# Lecture notes: designing a binder for a basic, aromatic surface

The target is a DUF4326 domain-containing protein from Actinomycetes, and the binder is a small helical protein of 93 residues. The site poses a mixed chemical problem. The target offers aromatic rings (Trp15, Tyr28, Trp35, Tyr79) and a proline, Pro32, all of which suit greasy contacts. Around them lie positive charges (Arg16, Lys18, Arg21, Arg31, Arg34), which suit acidic partners. Much of the surface is loop, including Gly19 and Gly20, where the exposed backbone can take hydrogen bonds. A binder must therefore serve grease, charge and backbone at once.

Target sequence: MTGEARTPRRVRVTWRHKGGRQPSGVVYVGRPTRWGNPYPVQTYGLNEALRRFREHLRARPDLVADAREVLTGYDLACYCPEGQPCHADEWLTLLNTSQVG

The starting binder meets this surface with an N-terminal loop, helix 1, helix 3 and the loop that follows helix 3. Phe10, Met12 and Phe63 cover Trp15. Glu21 and Asp25 form salt bridges with the target's Arg31, while Asn67 hydrogen-bonds to the backbone of Gly20 and Gln22.

Starting binder: NPFDDEDFEFEMTPEYEPIFEEQADILMEASETGDEAEAERRLLESARESPEKGMDIAKMFKFLLRNSDGSEMGRRKISVLRRVLERIDAELQ

Structure prediction before any mutation:
């Protein structure tokens, strides 16, 4: 059994299939879930929204600890355009580096 | 879940995105304040602006309930979403 340790990835949310139900092994991490970026790109612009999101994660080690329990091993779905950086990328970076510390 | 097999179109479009973000703002604020009743009032007020907006919000809430539970959304948000959705569905009858 050699395929179990694949690296979680960002995936695009499935909107049309069964009213947007995500596949098994995928968790929606957009607003208004607790994993979403409190700083909307619409309001702050992409770069500022992501900068503020990084600060939010640094200020909330409790949230990050919960994310390590809940999100580890899952692909993360968001509605951000494919190819555009988003908060889900920040989650993946953070969760994939947790094993260094 | 009674919505699991429901087949409807839902897609984040430029028309939907401002409405979705408005609902998200109200729900995120409710998590900070703990005031479920205020969130419910604001969400219903928004849904009642027109039958079309109410239908869009109902679809958004069905999407959220289908893809989130208490661990991701929080029990307060789940409760508010379910009550508001039930009211919207009743009023659109």
């Amino acid at each position: 059994m050699t395929g179990e340790a694949r690296t979680p990835r960002r995936v695009r949310v499935t909107w049309r299939h069964k009213g947007g139900r995500q596949p098994s092994g995928v968790v929606y991490v957009g607003r208004p879930t607790r994993w979403g970026n409190p700083y909307p790109v619409q309001t702050y612009g992409l770069n500022e929204a992501l900068r503020r999101f990084r600060e939010h994660l640094r200020a909330r080690p409790d949230l990050v600890a919960d994310a390590r329990e809940v999100l580890t091993g899952y692909d993360l779905a968001c509605y951000c355009p494919e190819g555009q950086p988003c908060h889900a990328d920040e989650w993946l970076t953070l969760l994939n580096t947790s094993q260094v510390g | 879940n009674p919505f699991d097999d429901e087949d409807f179109e839902f897609e984040m479009t430029p028309e939907y995105e401002p409405i979705f973000e408005e609902q998200a703002d109200i729900l995120m604020e409710a998590s900070e304040t703990g005031d479920e009743a205020e969130a419910e009032r604001r969400l219903l007020e928004s849904a009642r602006e027109s039958p079309e907006k109410g239908m869009d919000i109902a679809k958004m809430f069905k999407f959220l309930l289908r893809n989130s539970d208490g661990s991701e959304m929080g029990r307060r948000k789940i409760s508010v979403l379910r009550r508001v959705l039930e009211r919207i569905d009743a009023e659109l009858q």

Structures and outcomes here are all computed, not measured, so real binding could turn out differently. Each mutant is compared with the running best, which changes only when a mutant is predicted to improve on it.

1. It is through Phe8→Met and Phe20→Leu that the binder is modified, and its predicted affinity for the target falls. The running best remains the starting binder. Position 8, in the N-terminal loop, packs on the target's Gly19 before and after the edit. Position 20, on helix 1, likewise keeps its packing on Tyr79, and the binder's Asn67 even gains packing on Gln22. The contact list therefore does not explain the drop. One possible reason is that both edits replace an aromatic ring with a flexible aliphatic chain.

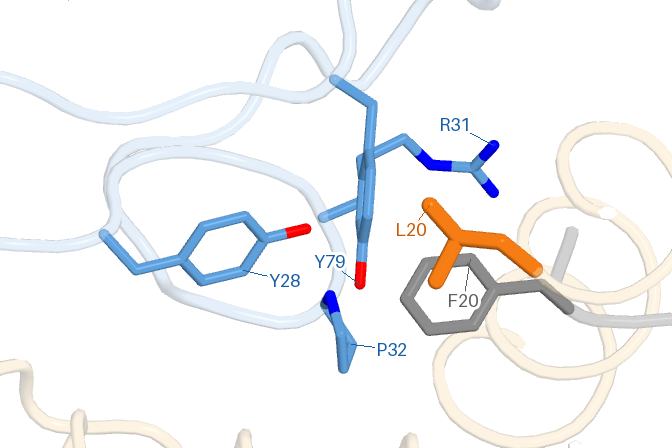
Close-up of Phe20→Leu with the target's Tyr28, Arg31, Pro32 and Tyr79; the old side chain is gray, the new one orange and the target's residues blue. The close-ups each come from a single predicted structure, whose polar contacts are dashed; the discussion ignores those that don't recur across predictions.

2. Bearing the Pro18→Ala and Ser68→Thr substitutions, the binder is predicted to bind the target more strongly. Both edits are carried forward into the running best. Position 18, on helix 1, has no steady target contact with either residue. Position 68 lies in the loop after helix 3, where serine only grazes the target's Tyr28 and Thr33, while threonine packs on Thr33. The extra methyl group may help there, though the two edits are not tested apart.

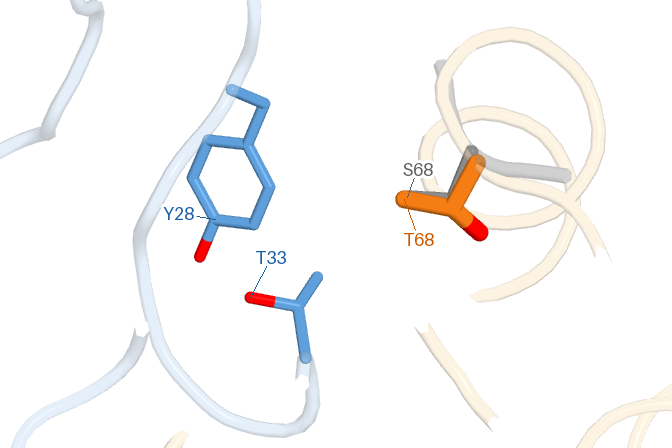
Close-up of Ser68→Thr with the target's Tyr28 and Thr33.

3. Per the model, Glu17→Lys and Lys77→Tyr together probably lower affinity for the target. Neither is kept. On helix 1, position 17 packs on the target's Tyr79 as either glutamate or lysine. On helix 4, Lys77 hydrogen-bonds to the backbone of Pro32, whereas Tyr77 only packs on that proline. Nearby, Thr68 loses its packing on Thr33, Met73 its packing on Pro32, and Glu72 its backbone-to-backbone hydrogen bond with Arg34. Asn67 gains packing on Tyr28. The loss of polar contacts around the loop may outweigh that gain.

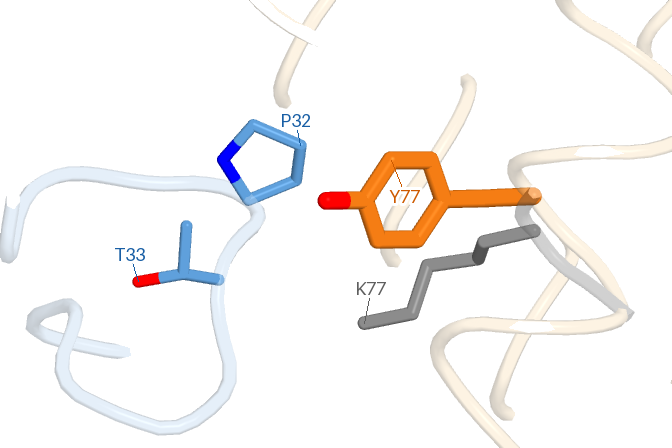
Close-up of Lys77→Tyr with the target's Pro32 and Thr33.

4. Engagement of the target by the Phe20→Trp, Arg66→Gln, Glu72→Ser variant is predicted to intensify. All three edits join the running best. Phe20 packs on Tyr79 alone; Trp20 packs on Trp15, Tyr28 and Tyr79 and hydrogen-bonds to the backbone of Arg31. Arg66, on helix 3, gives up a hydrogen bond to the backbone of Gly19, and Gln66 makes only light contact with that loop. Ser72 keeps the backbone-to-backbone hydrogen bond with Arg34, trades packing on Trp35 for a hydrogen bond to it, and packs on Thr33. Thr68 loses its Thr33 packing, while Met60 gains packing on Pro32. The larger, polar-edged ring of tryptophan may contribute, but the gain belongs to the set.

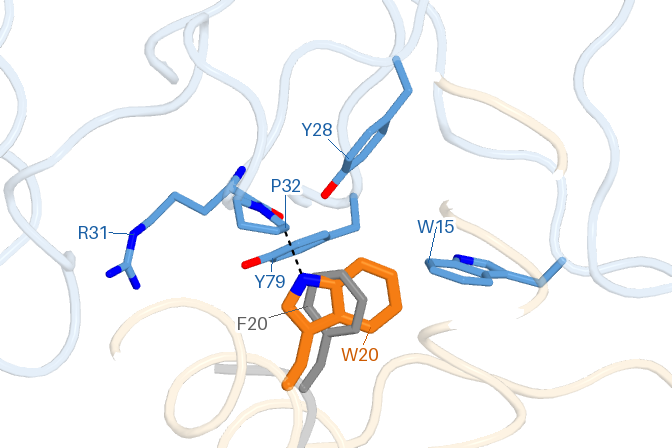
Close-up of Phe20→Trp with the target's Trp15, Tyr28, Arg31, Pro32 and Tyr79.

5. It is the Phe10→Trp, Met12→Tyr, Asn67→His variant whose binding to the target is assessed here, and that binding is predicted to be far weaker than that of the running best, which stands. Before the edits, Phe10 packs on Trp15 and shares a backbone-to-backbone hydrogen bond with it, Met12 packs on Trp15 and Tyr79, and Asn67 hydrogen-bonds to the backbone of Gly20 and Gln22. Afterwards the model cannot place the binder with confidence, so no new contacts can be read and no single edit can be blamed.

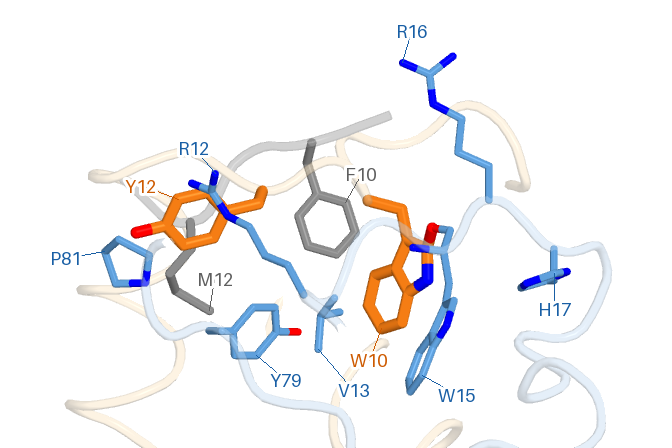
Close-up of Phe10→Trp and Met12→Tyr with the target's Arg12, Val13, Trp15, Arg16, His17, Tyr79 and Pro81.

6. It is through Asp7→Glu and Ile78→Leu that the binder is modified, and its predicted affinity for the target falls sharply. The edits are dropped. In the N-terminal loop, Asp7 packs on His17, and Glu7 has no steady contact. Position 78, on helix 4, touches nothing on the target either way. Elsewhere, Leu64 loses Tyr28, Asn67 its hydrogen bond to the backbone of Gln22, and Ser72 its backbone-to-backbone hydrogen bond with Arg34. Trp20 gains packing on Pro32, Glu21 on Tyr79 and Lys62 on Gly19. Such small edits do not obviously account for so large a drop.

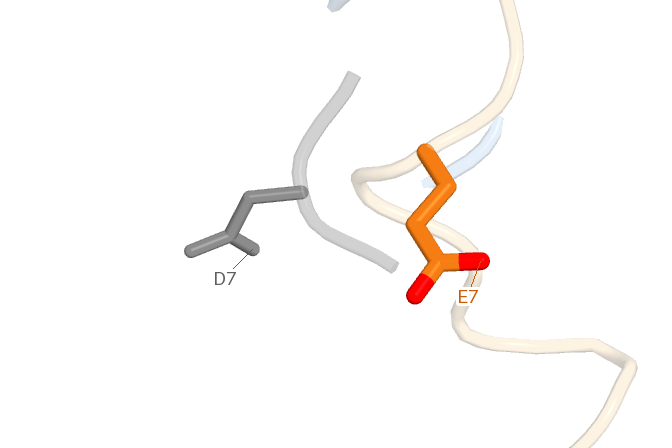
Close-up of Asp7→Glu, with the old binder laid onto the new pose and no target residue close enough to be drawn.

7. Bearing the Trp20→Leu, Ser71→Phe and Met73→Tyr substitutions, the binder is predicted to bind the target much less strongly. The running best is unchanged. Leu20 keeps Tyr79 but loses Trp15, Tyr28 and the hydrogen bond to the backbone of Arg31. Phe71, in the loop after helix 3, keeps Val70 and adds Trp35, and Tyr73 packs on Pro32 and Thr33 just as Met73 does. Met60 loses its packing on Pro32. The likeliest reason is that leucine has neither the ring nor the polar group of tryptophan.

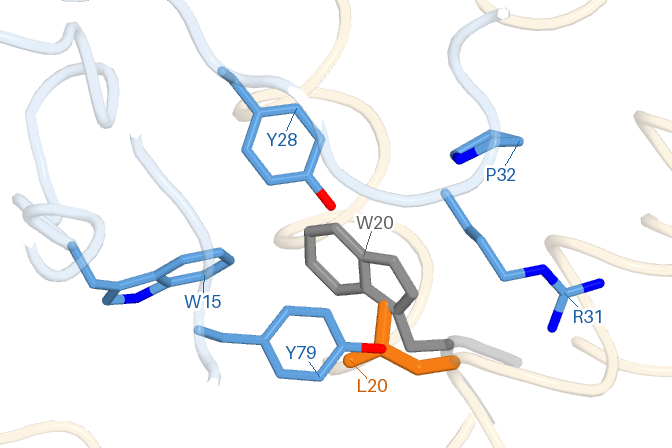
Close-up of Trp20→Leu with the target's Trp15, Tyr28, Arg31, Pro32 and Tyr79.

8. Per the model, Asp7→Trp, Met12→Ala and Glu17→Gly together probably lower affinity for the target by a large margin. None is kept. Trp7 packs on Arg16 instead of His17. Ala12 loses both Trp15 and Tyr79, and Gly17 also lets go of Tyr79. Glu21 loses its hydrogen bond to Tyr79 as well. Small side chains at 12 and 17 probably leave the target's aromatic rings poorly covered.

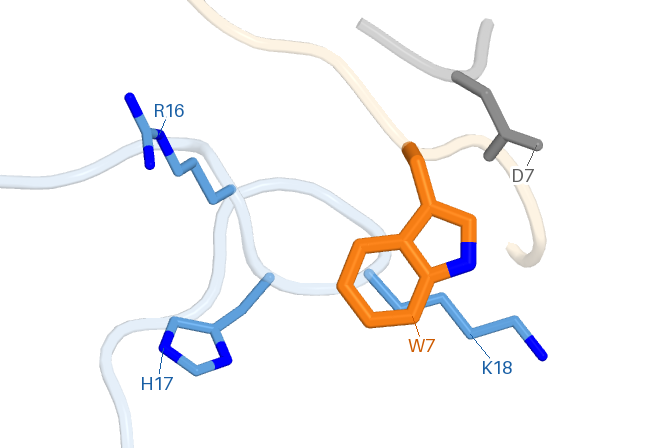
Close-up of Asp7→Trp, with the old binder laid onto the new pose, and the target's Arg16, His17 and Lys18.

9. Engagement of the target by the Glu9→Gln, Asn67→Asp variant is predicted to wane, and the running best holds its place. Glu9, in the N-terminal loop, packs on Trp15 and Arg16; Gln9 merely brushes Thr14. Asn67 gives up its hydrogen bonds to the backbone of Gly20 and Gln22, and Asp67 only skims Arg21. The whole pose shifts: Trp20 loses its hydrogen bond to Arg31's backbone and Phe63 its packing on Val13. Met60 moves from Pro32 to Trp15, while Phe61 and Leu65 now pack on Pro32. Losing asparagine's hydrogen bonds may be part of the cause.

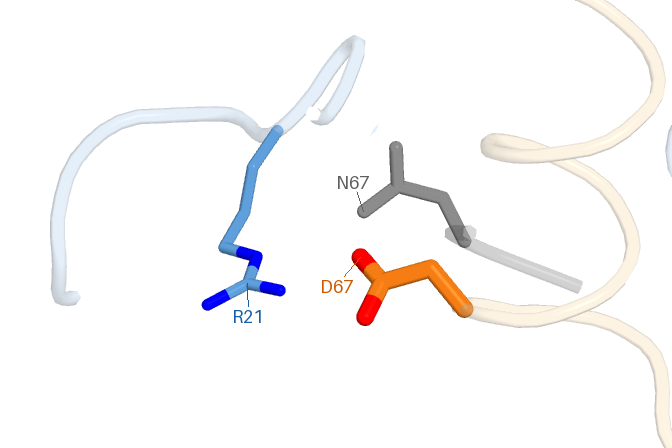
Close-up of Asn67→Asp, with the old binder laid onto the new pose, and the target's Arg21.

10. It is the Trp20→Phe, Lys62→Leu, Ser72→Arg variant whose binding to the target is assessed here, and that binding is predicted to be far weaker than that of the running best. The edits go no further. Phe20 packs on Trp15, Pro32 and Tyr79 but loses Tyr28 and the hydrogen bond to Arg31's backbone. Leu62, on helix 3, just grazes Gly19. Arg72 loses every steady contact that Ser72 makes with Thr33, Arg34 and Trp35. Met73 also lets go of Pro32 and Thr33, and Tyr28 is now packed by Asn67 rather than Leu64. A positive charge at 72 probably sits poorly near the target's Arg34.

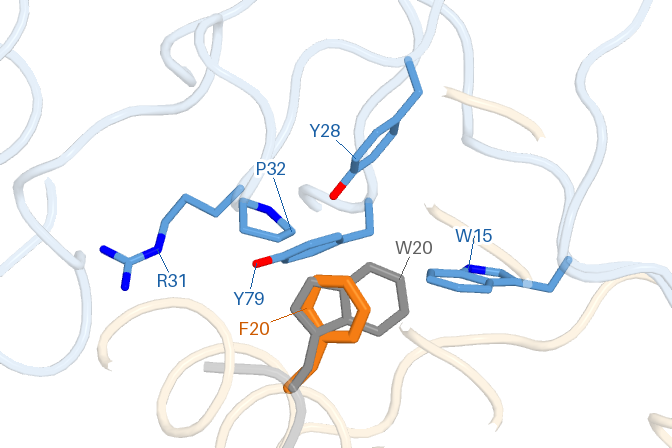
Close-up of Trp20→Phe with the target's Trp15, Tyr28, Arg31, Pro32 and Tyr79.

11. It is through Asp5→Gly and Asp7→Glu that the binder is modified, and its predicted affinity for the target holds about steady. With no gain, the running best is retained. Position 5 has no steady contact before or after. Glu7 gives up packing on His17 for a light touch on Arg16 and Lys18, and the backbone of Gln66 gains a hydrogen bond to Arg21. Glutamate keeps aspartate's negative charge, which may be why the swap is tolerated.

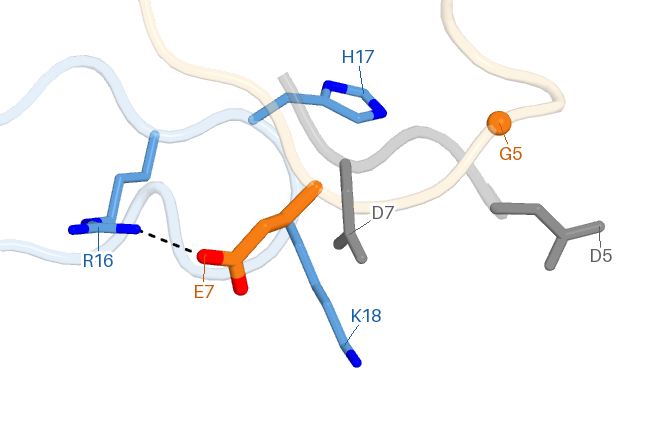
Close-up of Asp7→Glu and Asp5→Gly with the target's Arg16, His17 and Lys18.

12. Bearing the Met12→Lys and Asp25→His substitutions, the binder is predicted to bind the target much less strongly. The running best stays in place. Lys12 still packs on Trp15 and Tyr79. On helix 1, however, Asp25 loses its salt bridge with Arg31, which His25 scarcely reaches. Glu17 and Glu21 lose their contacts with Tyr79, and Met60 loses Pro32, while Phe8 gains Trp15. Removing an acid that faces an arginine is a plausible cause, though Met12→Lys may share in it.

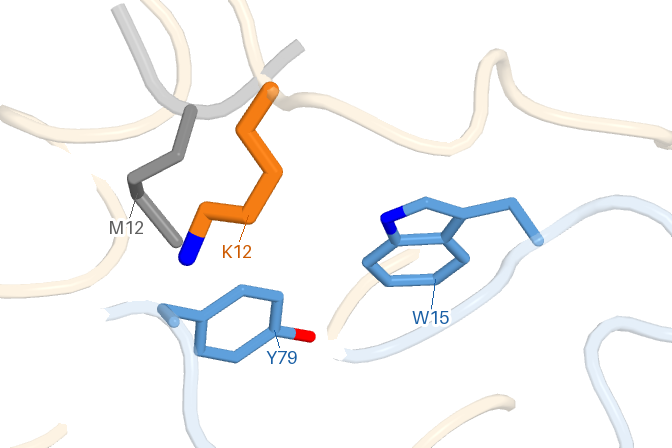
Close-up of Met12→Lys with the target's Trp15 and Tyr79.

13. Per the model, Asp7→Glu and Leu43→Ile together probably do not alter affinity for the target appreciably. The running best is kept. Glu7 trades packing on His17 for a slight touch on Lys18 and Gly19. Position 43, on helix 2, has no steady target contact with either residue. Met60 loses its packing on Pro32, apparently at little cost. Both edits are conservative in size and charge, which fits the small effect.

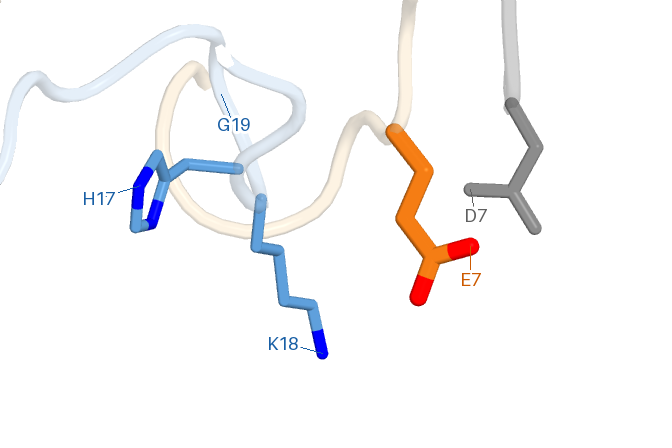
Close-up of Asp7→Glu with the target's His17, Lys18 and Gly19.

14. Engagement of the target by the Trp20→Phe, Asn67→Phe, Ser71→Lys variant is predicted to wane. The edits are set aside. Phe20 keeps Trp15 and Tyr79 but loses Tyr28 and the hydrogen bond to Arg31's backbone. Phe67 packs on His17 and Pro23, at the price of asparagine's hydrogen bonds to the backbone of Gly20 and Gln22. Lys71 packs on Val70 as serine does. Asp7 gains a hydrogen bond to the backbone of Gly19, Phe8 gains His17, and Met60 loses Pro32. Greasy contact at 67 probably does not repay the lost polar ones.

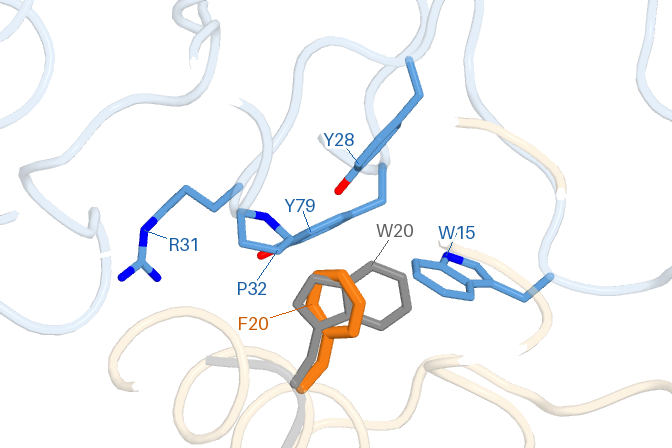
Close-up of Trp20→Phe with the target's Trp15, Tyr28, Arg31, Pro32 and Tyr79.

15. It is the Glu9→Asn, Glu17→Pro variant whose binding to the target is assessed here, and that binding is predicted to be about on par with that of the running best, which is retained. Asn9 loses the packing on Trp15 and Arg16, Pro17 loses Tyr79, and Met12 loses Tyr79 too. The contacts alone would suggest a penalty, and they do not explain why none appears.

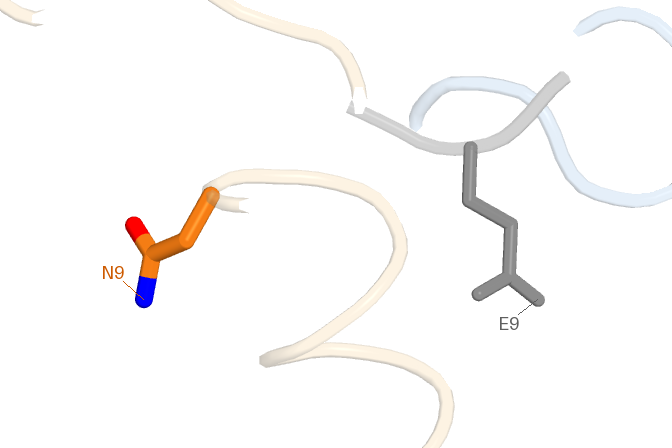
Close-up of Glu9→Asn, with the old binder laid onto the new pose and no target residue close enough to be drawn.

16. It is through Phe10→Tyr, Phe63→Val and Gln66→Phe that the binder is modified, and its predicted affinity for the target falls sharply. The running best is left as it was. Tyr10 still packs on Trp15 but loses the backbone-to-backbone hydrogen bond with it. Val63, on helix 3, keeps Trp15 and Tyr28 but loses Val13. Phe66 packs on Gly20 and Arg21, and Trp20 gains Pro32. Leu64 loses Tyr28, Asn67 its hydrogen bond to Gln22's backbone, and Ser72 its backbone-to-backbone hydrogen bond with Arg34. Valine's smaller size may leave the aromatic pocket underfilled, but the three edits cannot be separated.

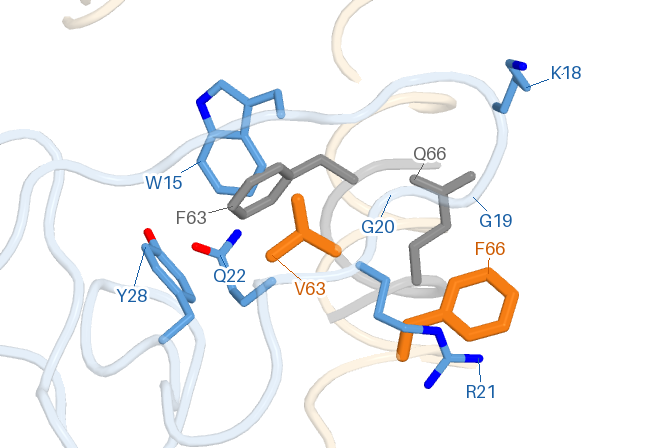
Close-up of Phe63→Val and Gln66→Phe with the target's Trp15, Lys18, Gly19, Gly20, Arg21, Gln22 and Tyr28.

The best design overall is the fourth mutant, which carries Pro18→Ala, Phe20→Trp, Arg66→Gln, Ser68→Thr and Glu72→Ser. It is predicted to bind far more strongly than the starting binder.

Final binder: NPFDDEDFEFEMTPEYEAIWEEQADILMEASETGDEAEAERRLLESARESPEKGMDIAKMFKFLLQNTDGSSMGRRKISVLRRVLERIDAELQ

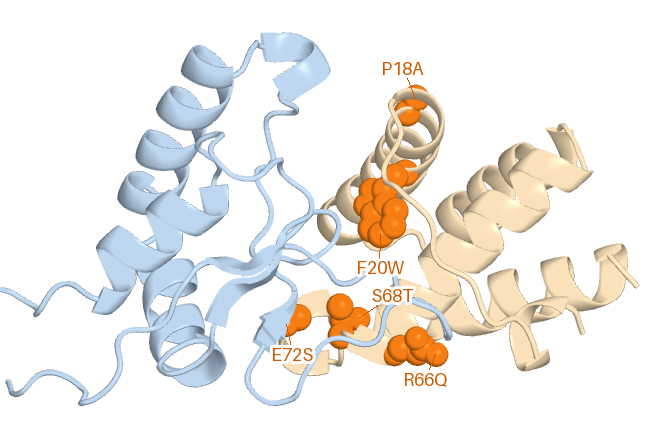
The whole final complex, with the target pale blue, the binder pale orange and the side chains that differ from the start shown as orange spheres.

What does this target want from a binder? The predictions favor a large aromatic residue at position 20, ideally tryptophan, which reaches Trp15, Tyr28 and Tyr79 and hydrogen-bonds to the backbone of Arg31. Phenylalanine and leucine there always appear in weaker mutants, though always alongside other edits. Around this residue, Phe10, Met12 and Phe63 cover Trp15, and every mutant that changes any of them is predicted to be far weaker, again in combination.

On helix 1, the predictions favor keeping acids opposite Arg31: Glu21 and Asp25 both form salt bridges with it. At position 67, asparagine suits the exposed backbone of Gly20 and Gln22; histidine, aspartate and phenylalanine all come with losses. At 72, a small polar serine fits beside Arg34 and Trp35, while arginine is best avoided. Lys77, with its hydrogen bond to Pro32's backbone, also looks worth keeping.

Other positions seem more forgiving. Asp7→Glu is tolerated in two mutants, so the sharp drop in a third may owe more to its partner, Ile78→Leu. Glu9 and Glu17 can be replaced together by asparagine and proline at little predicted cost, although other changes at those positions appear in weaker mutants. The broader lesson is that a new greasy contact does not reliably repay a lost hydrogen bond or salt bridge on this surface.